# Editing a helical minibinder against a DUF3617 domain

The site on this DUF3617 domain-containing protein from Halomonadaceae posed a problem of mixed chemistry. Its strands offered greasy side chains, but acidic and polar groups lay close by, so a 64-residue minibinder had to cover the former without stranding the latter.

Target: MLRKSLIATLLVTASLPAWAFELKPGLWEQTIESNALGGETPQEMTDQQCITEEEAKDPEAAFRSDFSEAGFTDIEFTQSGNTVHASASNSYGDQDVEINITITQHSEEHTTSKTELISSETITTTQENRWIAGDC

Starting binder: MEEEKREAYYRAFEEAKRELREFKEEGGDDEEVAEEVLRLAIEFFAAFGVDGLIYFLKYMRKLQ

Structure prediction before any mutation:
């Protein structure tokens, strides 16, 4: 009476576009470019950052914690497919500040991002992040 | 190369700490200090990206 094809169809339609945004834990190399200061700053900077297993397992929690500890509020984090959109706000004196981040995952070892820091002016950085080692 | 950039980052951070301490000791009020923190945060963001910005701001809150 009940058909297994109906169950299989429901499982297929339950496959939503919101994919897991998963990163390998370990040592990551970041290449950072700023294009808002017209060449007054270094055009490219490379740095290294450690991503822990806890941070890799729950990047949203890590984001919210870091930004909250830095004094940001109105923290948003939305994942859609291989892309994360994140934002937060703060105030310094009578100056309102907003930060908008778009992160695209190309693989679990490679992401790119664009960050806009909006105050009386807008500063934009772009970043390429690559996994280089399992241990920090 | 990378060592030189890492040293520039640490020098910028130590200079920022010194500037804020001196600014406050010279009688800067709370709003003037907040504006200086924002100015430095923007410089860190432009130079070191979002991680530099967050690192700087976390440190500034610990100085309270």
């Amino acid at each position: 009476m009940l058909r297994k094809s109906l169950i299989a169809t429901l499982l297929v339609t339950a496959s939503l576009p919101a994919w897991a945004f998963e990163l390998k834990p370990g040592l990551w190399e970041q290449t950072i470019e700023s294009n808002a200061l017209g060449g007054e700053t270094p055009q490219e900077m490379t740095d290294q950052q450690c991503i822990t297993e806890e941070e890799a397992k729950d990047p949203e929690a890590a984001f919210r914690s870091d930004f909250s500890e830095a004094g940001f509020t109105d923290i948003e984090f939305t994942q859609s497919g291989n892309t994360v959109h994140a934002s937060a706000s703060n105030s310094y004196g009578d100056q309102d500040v907003e930060i908008n981040i778009t992160i695209t995952q190309h693989s679990e070892e490679h992401t790119t991002s664009k960050t806009e820091l909006i105050s009386s002016e807008t500063i934009t950085t772009t970043q390429e992040n690559r996994w280089i080692a399992g241990d920090c | 190369m990378e060592e030189e950039k890492r040293e520039a980052y640490y020098r910028a951070f130590e200079e920022a700490k010194r500037e804020l301490r001196e600014f406050k000791e010279e009688g800067g009020d709370d709003e003037e200090v907040a504006e200086e923190v924002l100015r430095l945060a923007i410089e860190f963001f432009a130079a070191f990206g979002v991680d530099g910005l967050i690192y700087f701001l976390k440190y500034m809150r610990k100085l309270q």

All structures and binding outcomes here were computed, and none came from an assay.

At the start, the binder's second helix laid L38 against target Y92, Q95 and V97, and F45 across target T115, L117, I123 and T125. Its third helix faced the target's D66–A70 helix. Each candidate was built on, and compared with, the best design so far, called the template.

## D51->N

With D51->N, predicted binding was essentially preserved. In the binder's third helix, D51 had hydrogen-bonded to target Q30; the amide kept that bond and added one to Q49. The neighbouring glutamines apparently accepted either an acid or an amide, and the template stayed unchanged.

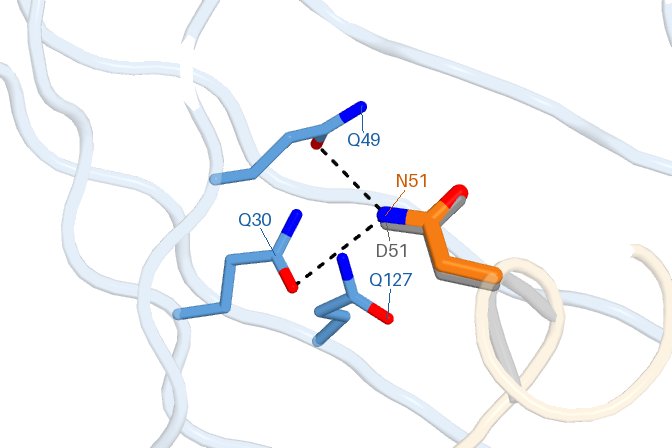
D51->N near target Q30, Q49 and Q127, with the old side chain in gray, the new one in orange and target residues in blue. Only one of the repeated predictions is pictured each time, with dashes for its possible hydrogen bonds; the discussion ignores those that don't recur across predictions.

## L38->K

Predicted affinity went down with L38->K. The lysine still lay against target Y92, Q95 and V97 and even hydrogen-bonded to Q95, while binder V50 picked up target F67. That bond probably could not repay the cost of pulling a charge out of water into a largely nonpolar niche. Leucine stayed.

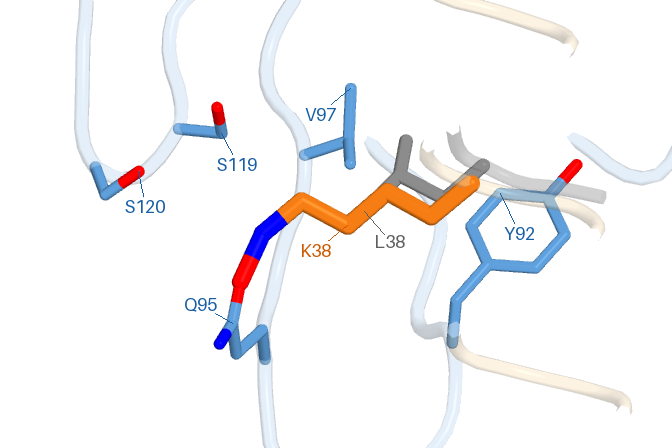
L38->K among target Y92, Q95, V97, S119 and S120.

## D51->L, L53->I and K58->H

Combining D51->L, L53->I and K58->H gave a much lower predicted affinity, and the binder could no longer be placed reliably. All three edits lay in the third helix. They removed the hydrogen bond to target Q30, reshaped a side chain that grazed I99 and L117, and took away the lysine paired with D66 and E69. No single culprit could be identified, and the set was dropped.

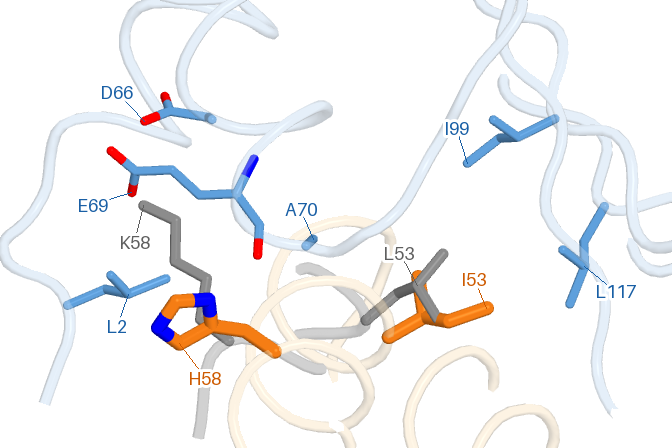
K58->H and L53->I, with target D66, E69, A70, I99 and L117.

## E2->T, I42->K and D51->N

Together, E2->T, I42->K and D51->N improved the modelled engagement. Threonine made no persistent contact at this stage, but removed an acid from beside target E29. K42, in the second helix, kept the isoleucine's contact with target I123 and added a hydrogen bond to S119, as suits a long hydrocarbon stem with a polar tip. N51 bonded to target Q49 in place of Q30.

Since D51->N alone had changed little, the other edits probably mattered, though their shares could not be separated. This candidate became the template.

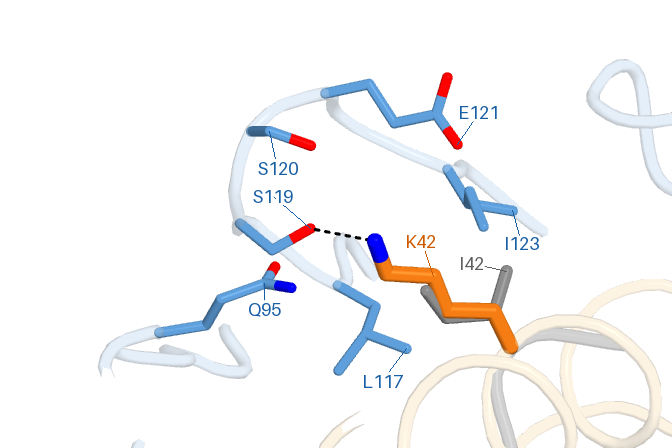
I42->K beside target L117, S119, E121 and I123.

## K58->H

With K58->H alone, predicted affinity held steady. The lysine had formed salt bridges to target D66 and E69 and touched A70, whereas histidine merely rested against E69. Those ion pairs seemed dispensable, perhaps because water competes well for exposed charges. This edit was therefore unlikely to explain the earlier triple's loss by itself. The template kept K58.

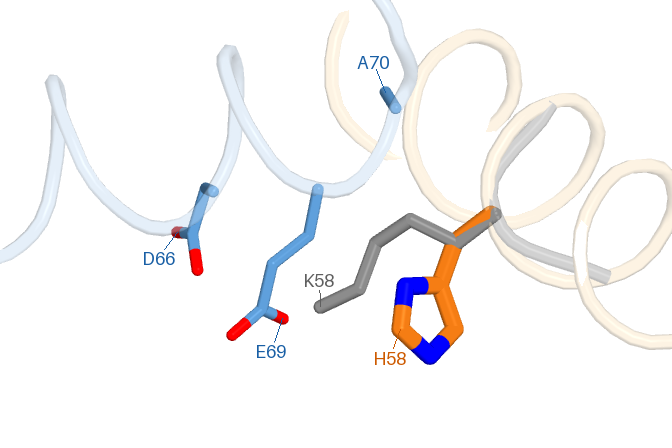
K58->H facing target D66, E69 and A70.

## L38->F

The model suggested that L38->F had little effect on binding. The ring retained target Y92, Q95 and V97 and reached L117 and S119, while binder E35 met target G93. However, binder V37 lost target Y92, and K42 lost its bond to S119. The larger hydrophobe seemed to gain surface at its neighbours' expense, and was not adopted.

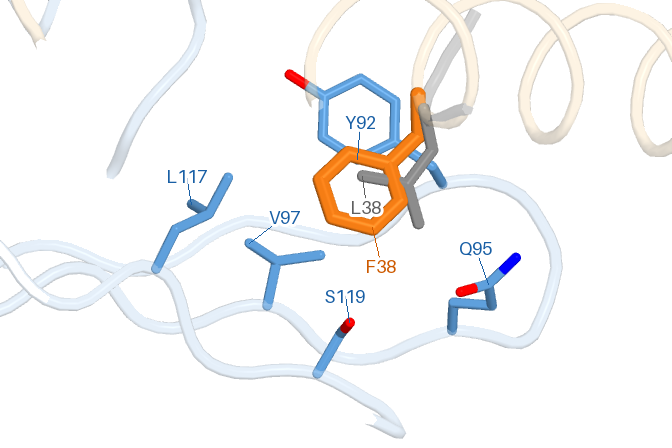
L38->F among target Y92, Q95, V97, L117 and S119.

## L38->K, F48->N and L57->K

Introducing L38->K, F48->N and L57->K was predicted to impair binding severely. K38 held only target Y92, losing Q95 and V97, while N48 still touched M45. In the third helix, K57 remained against target A70 and F72 but traded leucine's nonpolar contact with Y92 for a hydrogen bond. Binder K5, F45 and V50 also shed contacts.

Making three hydrophobic side chains polar probably undermined the buried surface, although only L38->K had been tested alone. None was kept.

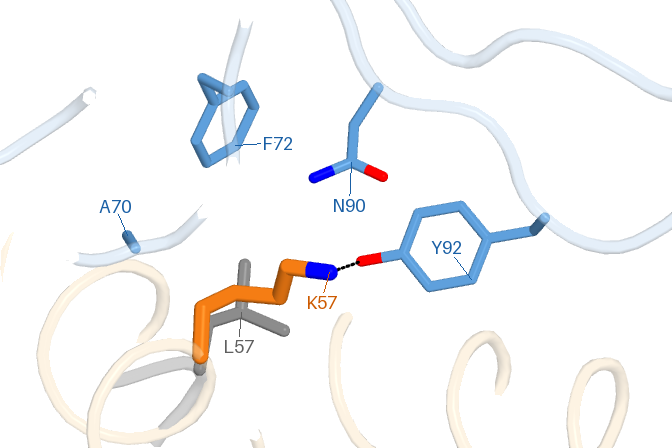
L57->K beside target A70, F72, N90 and Y92.

## M1->F, L53->S and R61->L

Predicted affinity fell sharply with M1->F, L53->S and R61->L, leaving no trustworthy binding geometry. In the template, M1 had touched target D47, L53 had met L117, and R61 had hydrogen-bonded to the E69 backbone while lying along A70 and G71. Serine offers little nonpolar bulk, and leucine's side chain cannot donate that bond. Either could have mattered, as could the new terminal ring, and the template stood.

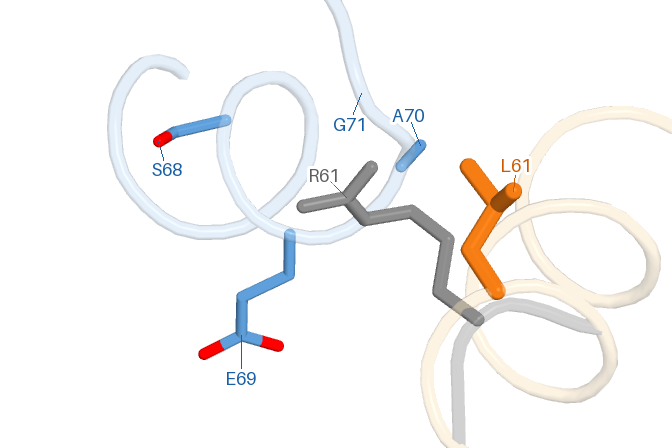
R61->L beside target S68, E69, A70 and G71.

## V50->P

The V50->P candidate seemed to bind about as well as the template in the model. Proline preserved valine's contact with target T115, although binder L53 lost L117. Position 50 lay at the start of the third helix, where proline is often tolerated because no backbone amide hydrogen is needed for helical bonding. Valine was retained.

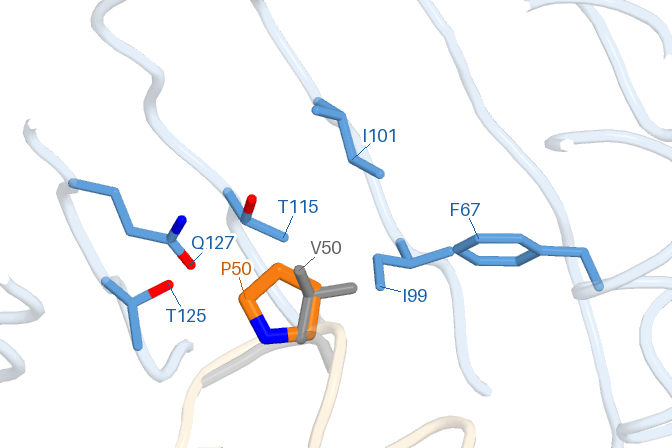
V50->P near target F67, I99, I101, T115 and T125.

## K5->V

K5->V improved the computed engagement. In the binder's first helix, lysine had touched target M45, and valine reached both M45 and D47. Although a lysine might seem the natural partner for that aspartate, it had formed no salt bridge there. A compact nonpolar group probably sat more snugly against the strand, and V5 entered the template.

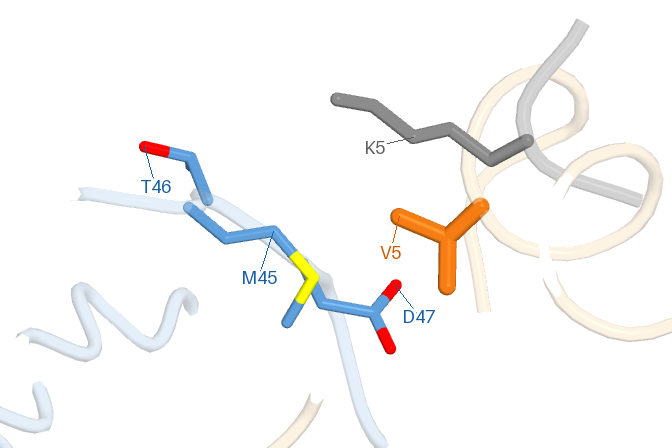
K5->V against target M45, T46 and D47.

## T2->M, G49->S and L53->I

With T2->M, G49->S and L53->I, predicted affinity declined. S49, in the loop before the third helix, hydrogen-bonded to target T125 and Q127, where glycine had only brushed I32 and T125. I53 kept target L117, and binder V50 gained I101.

The N-terminus, however, loosened. T2 had by now settled against target D47 and Q48, with a backbone hydrogen bond to D47, but M2 retained only Q48. Binder M1 lost its backbone bond to target Q48, V5 lost D47, and F45 lost T124. These losses may have outweighed the new bonds, though no edit was isolated. All three were discarded.

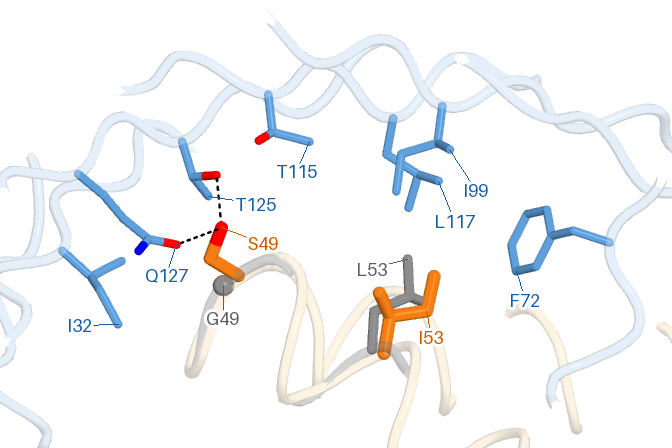
G49->S and L53->I, with target I32, L117, T125 and Q127.

## A47->M

A47->M was predicted to leave binding much as it was. Near the end of the second helix, methionine only skimmed target M45, as alanine had, while binder V50 lost T115. The extra length apparently found nothing to fill, so alanine stayed.

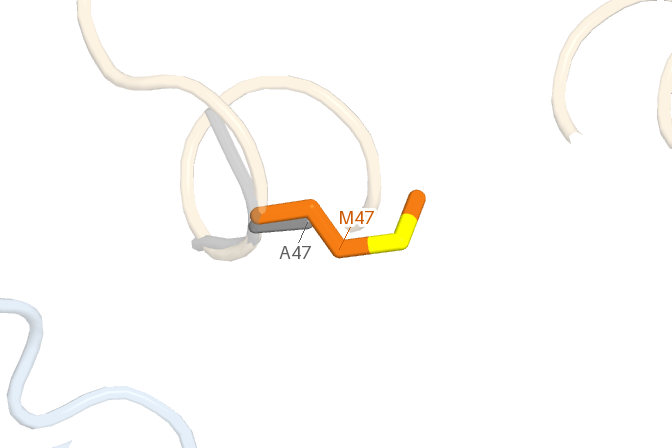
A47->M, with no target residue near enough to be drawn.

## A47->E

With A47->E, the expected engagement was enhanced. Glutamate also had only marginal contact with target M45. Elsewhere, binder E35 gained target Q95, while V50 lost T115 and I54 lost F72. These contacts did not explain the gain; an indirect effect of charge was possible, given methionine's indifferent result. E47 joined the template.

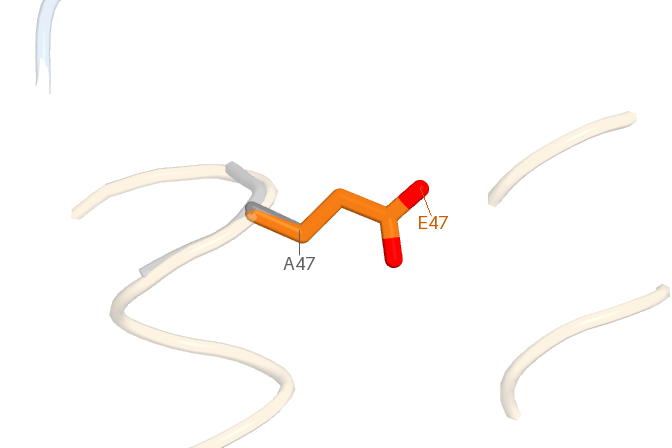
A47->E, with no target residue within drawing range.

## R39->E

Predicted affinity stayed about the same with R39->E. The arginine in the second helix had no lasting target partner. Glutamate brought a like charge near target E121, while binder I54 regained F72. Any repulsion was presumably mild or offset, and the template kept R39.

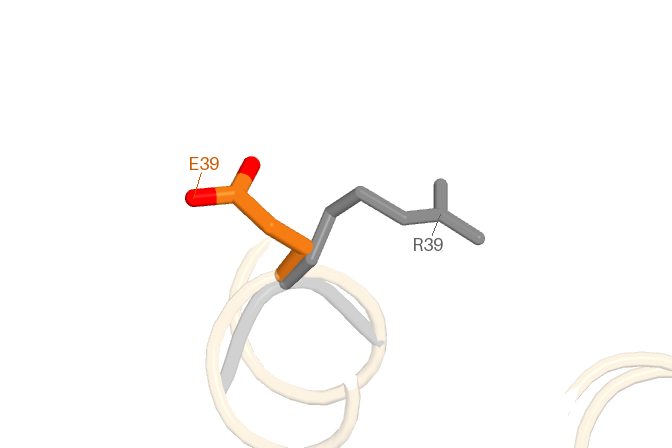
R39->E, shown without target residues because none lay close enough.

## E43->K, V50->P and M60->I

The candidate carrying E43->K, V50->P and M60->I appeared to match the template's modelled affinity. Positions 43 and 60, in the second and third helices, made no sustained target contact before or after. P50 rested on target T115, which valine had by then only grazed, and binder L53 again lost L117. This resembled the trade seen with proline alone, and nothing was carried forward.

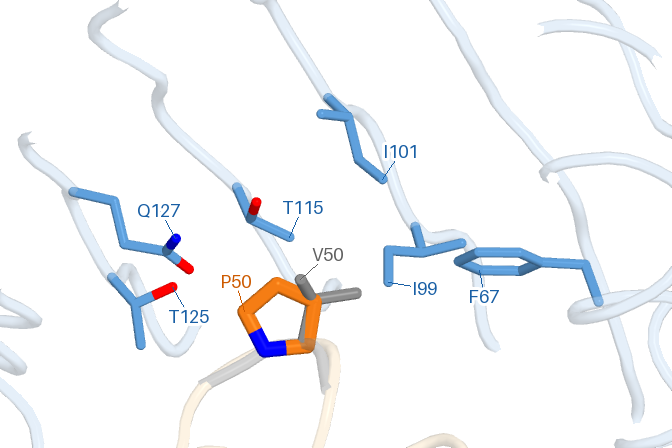
V50->P near target F67, I99, I101, T115 and T125.

## L38->F on the updated template

Revisiting L38->F left computed binding comparable to the template's. The ring again added target L117 and S119 to leucine's contacts, and again binder V37 lost Y92 and K42 lost its S119 bond. Binder E31 bonded to the target D94 backbone, E35 exchanged Q95 for G93, and V50 recovered T115. The extra bulk seemed merely to redistribute contacts, so leucine remained.

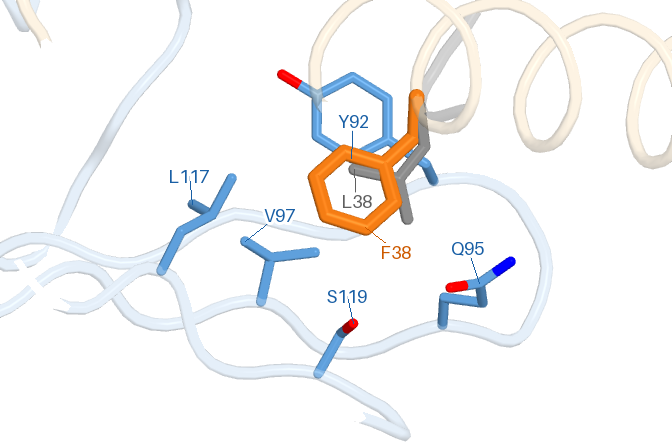
L38->F in the updated template, with target Y92, Q95, V97, L117 and S119.

## The resulting design

The best design overall was the A47->E candidate, which also carried E2->T, K5->V, I42->K and D51->N. It was predicted to bind far better than the starting binder, with a confidently modelled interface in which K42 also formed a salt bridge to target E121.

Final binder: MTEEVREAYYRAFEEAKRELREFKEEGGDDEEVAEEVLRLAKEFFAEFGVNGLIYFLKYMRKLQ

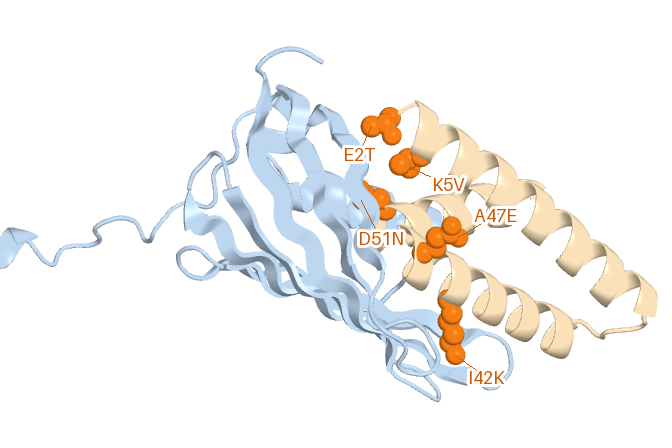
The final complex, with the target in pale blue, the binder in pale orange and side chains differing from the start as orange spheres.

## What this target wants from a binder

The predictions favored a nonpolar centre. Binder position 38 wanted a hydrophobe against target Y92, Q95 and V97, with leucine sufficient and phenylalanine tolerated. F45 covered target T115, L117 and I123–T125, F48 met M45, and I54 and L57 lay against the region around A70. These four were never varied alone, so their importance was inferred largely from contacts.

At the margins, the predictions favored compact valine at binder position 5 and, for unclear reasons, glutamate at 47. The best design also had threonine at 2 along target D47 and Q48, lysine at 42 reaching S119 and E121, and arginine at 61 bonding to the E69 backbone. Position 51 accepted aspartate or asparagine, while the edits at 39, 43, 50, 58 and 60 appeared tolerable.

The predictions argued against lysine at 38, against making several central hydrophobes polar at once, and against loosening the N-terminal backbone bonds. Every candidate that altered L53 also fared worse, though always alongside other edits. Added hydrogen bonds or bulk did not reliably raise predicted affinity when existing contacts paid for them.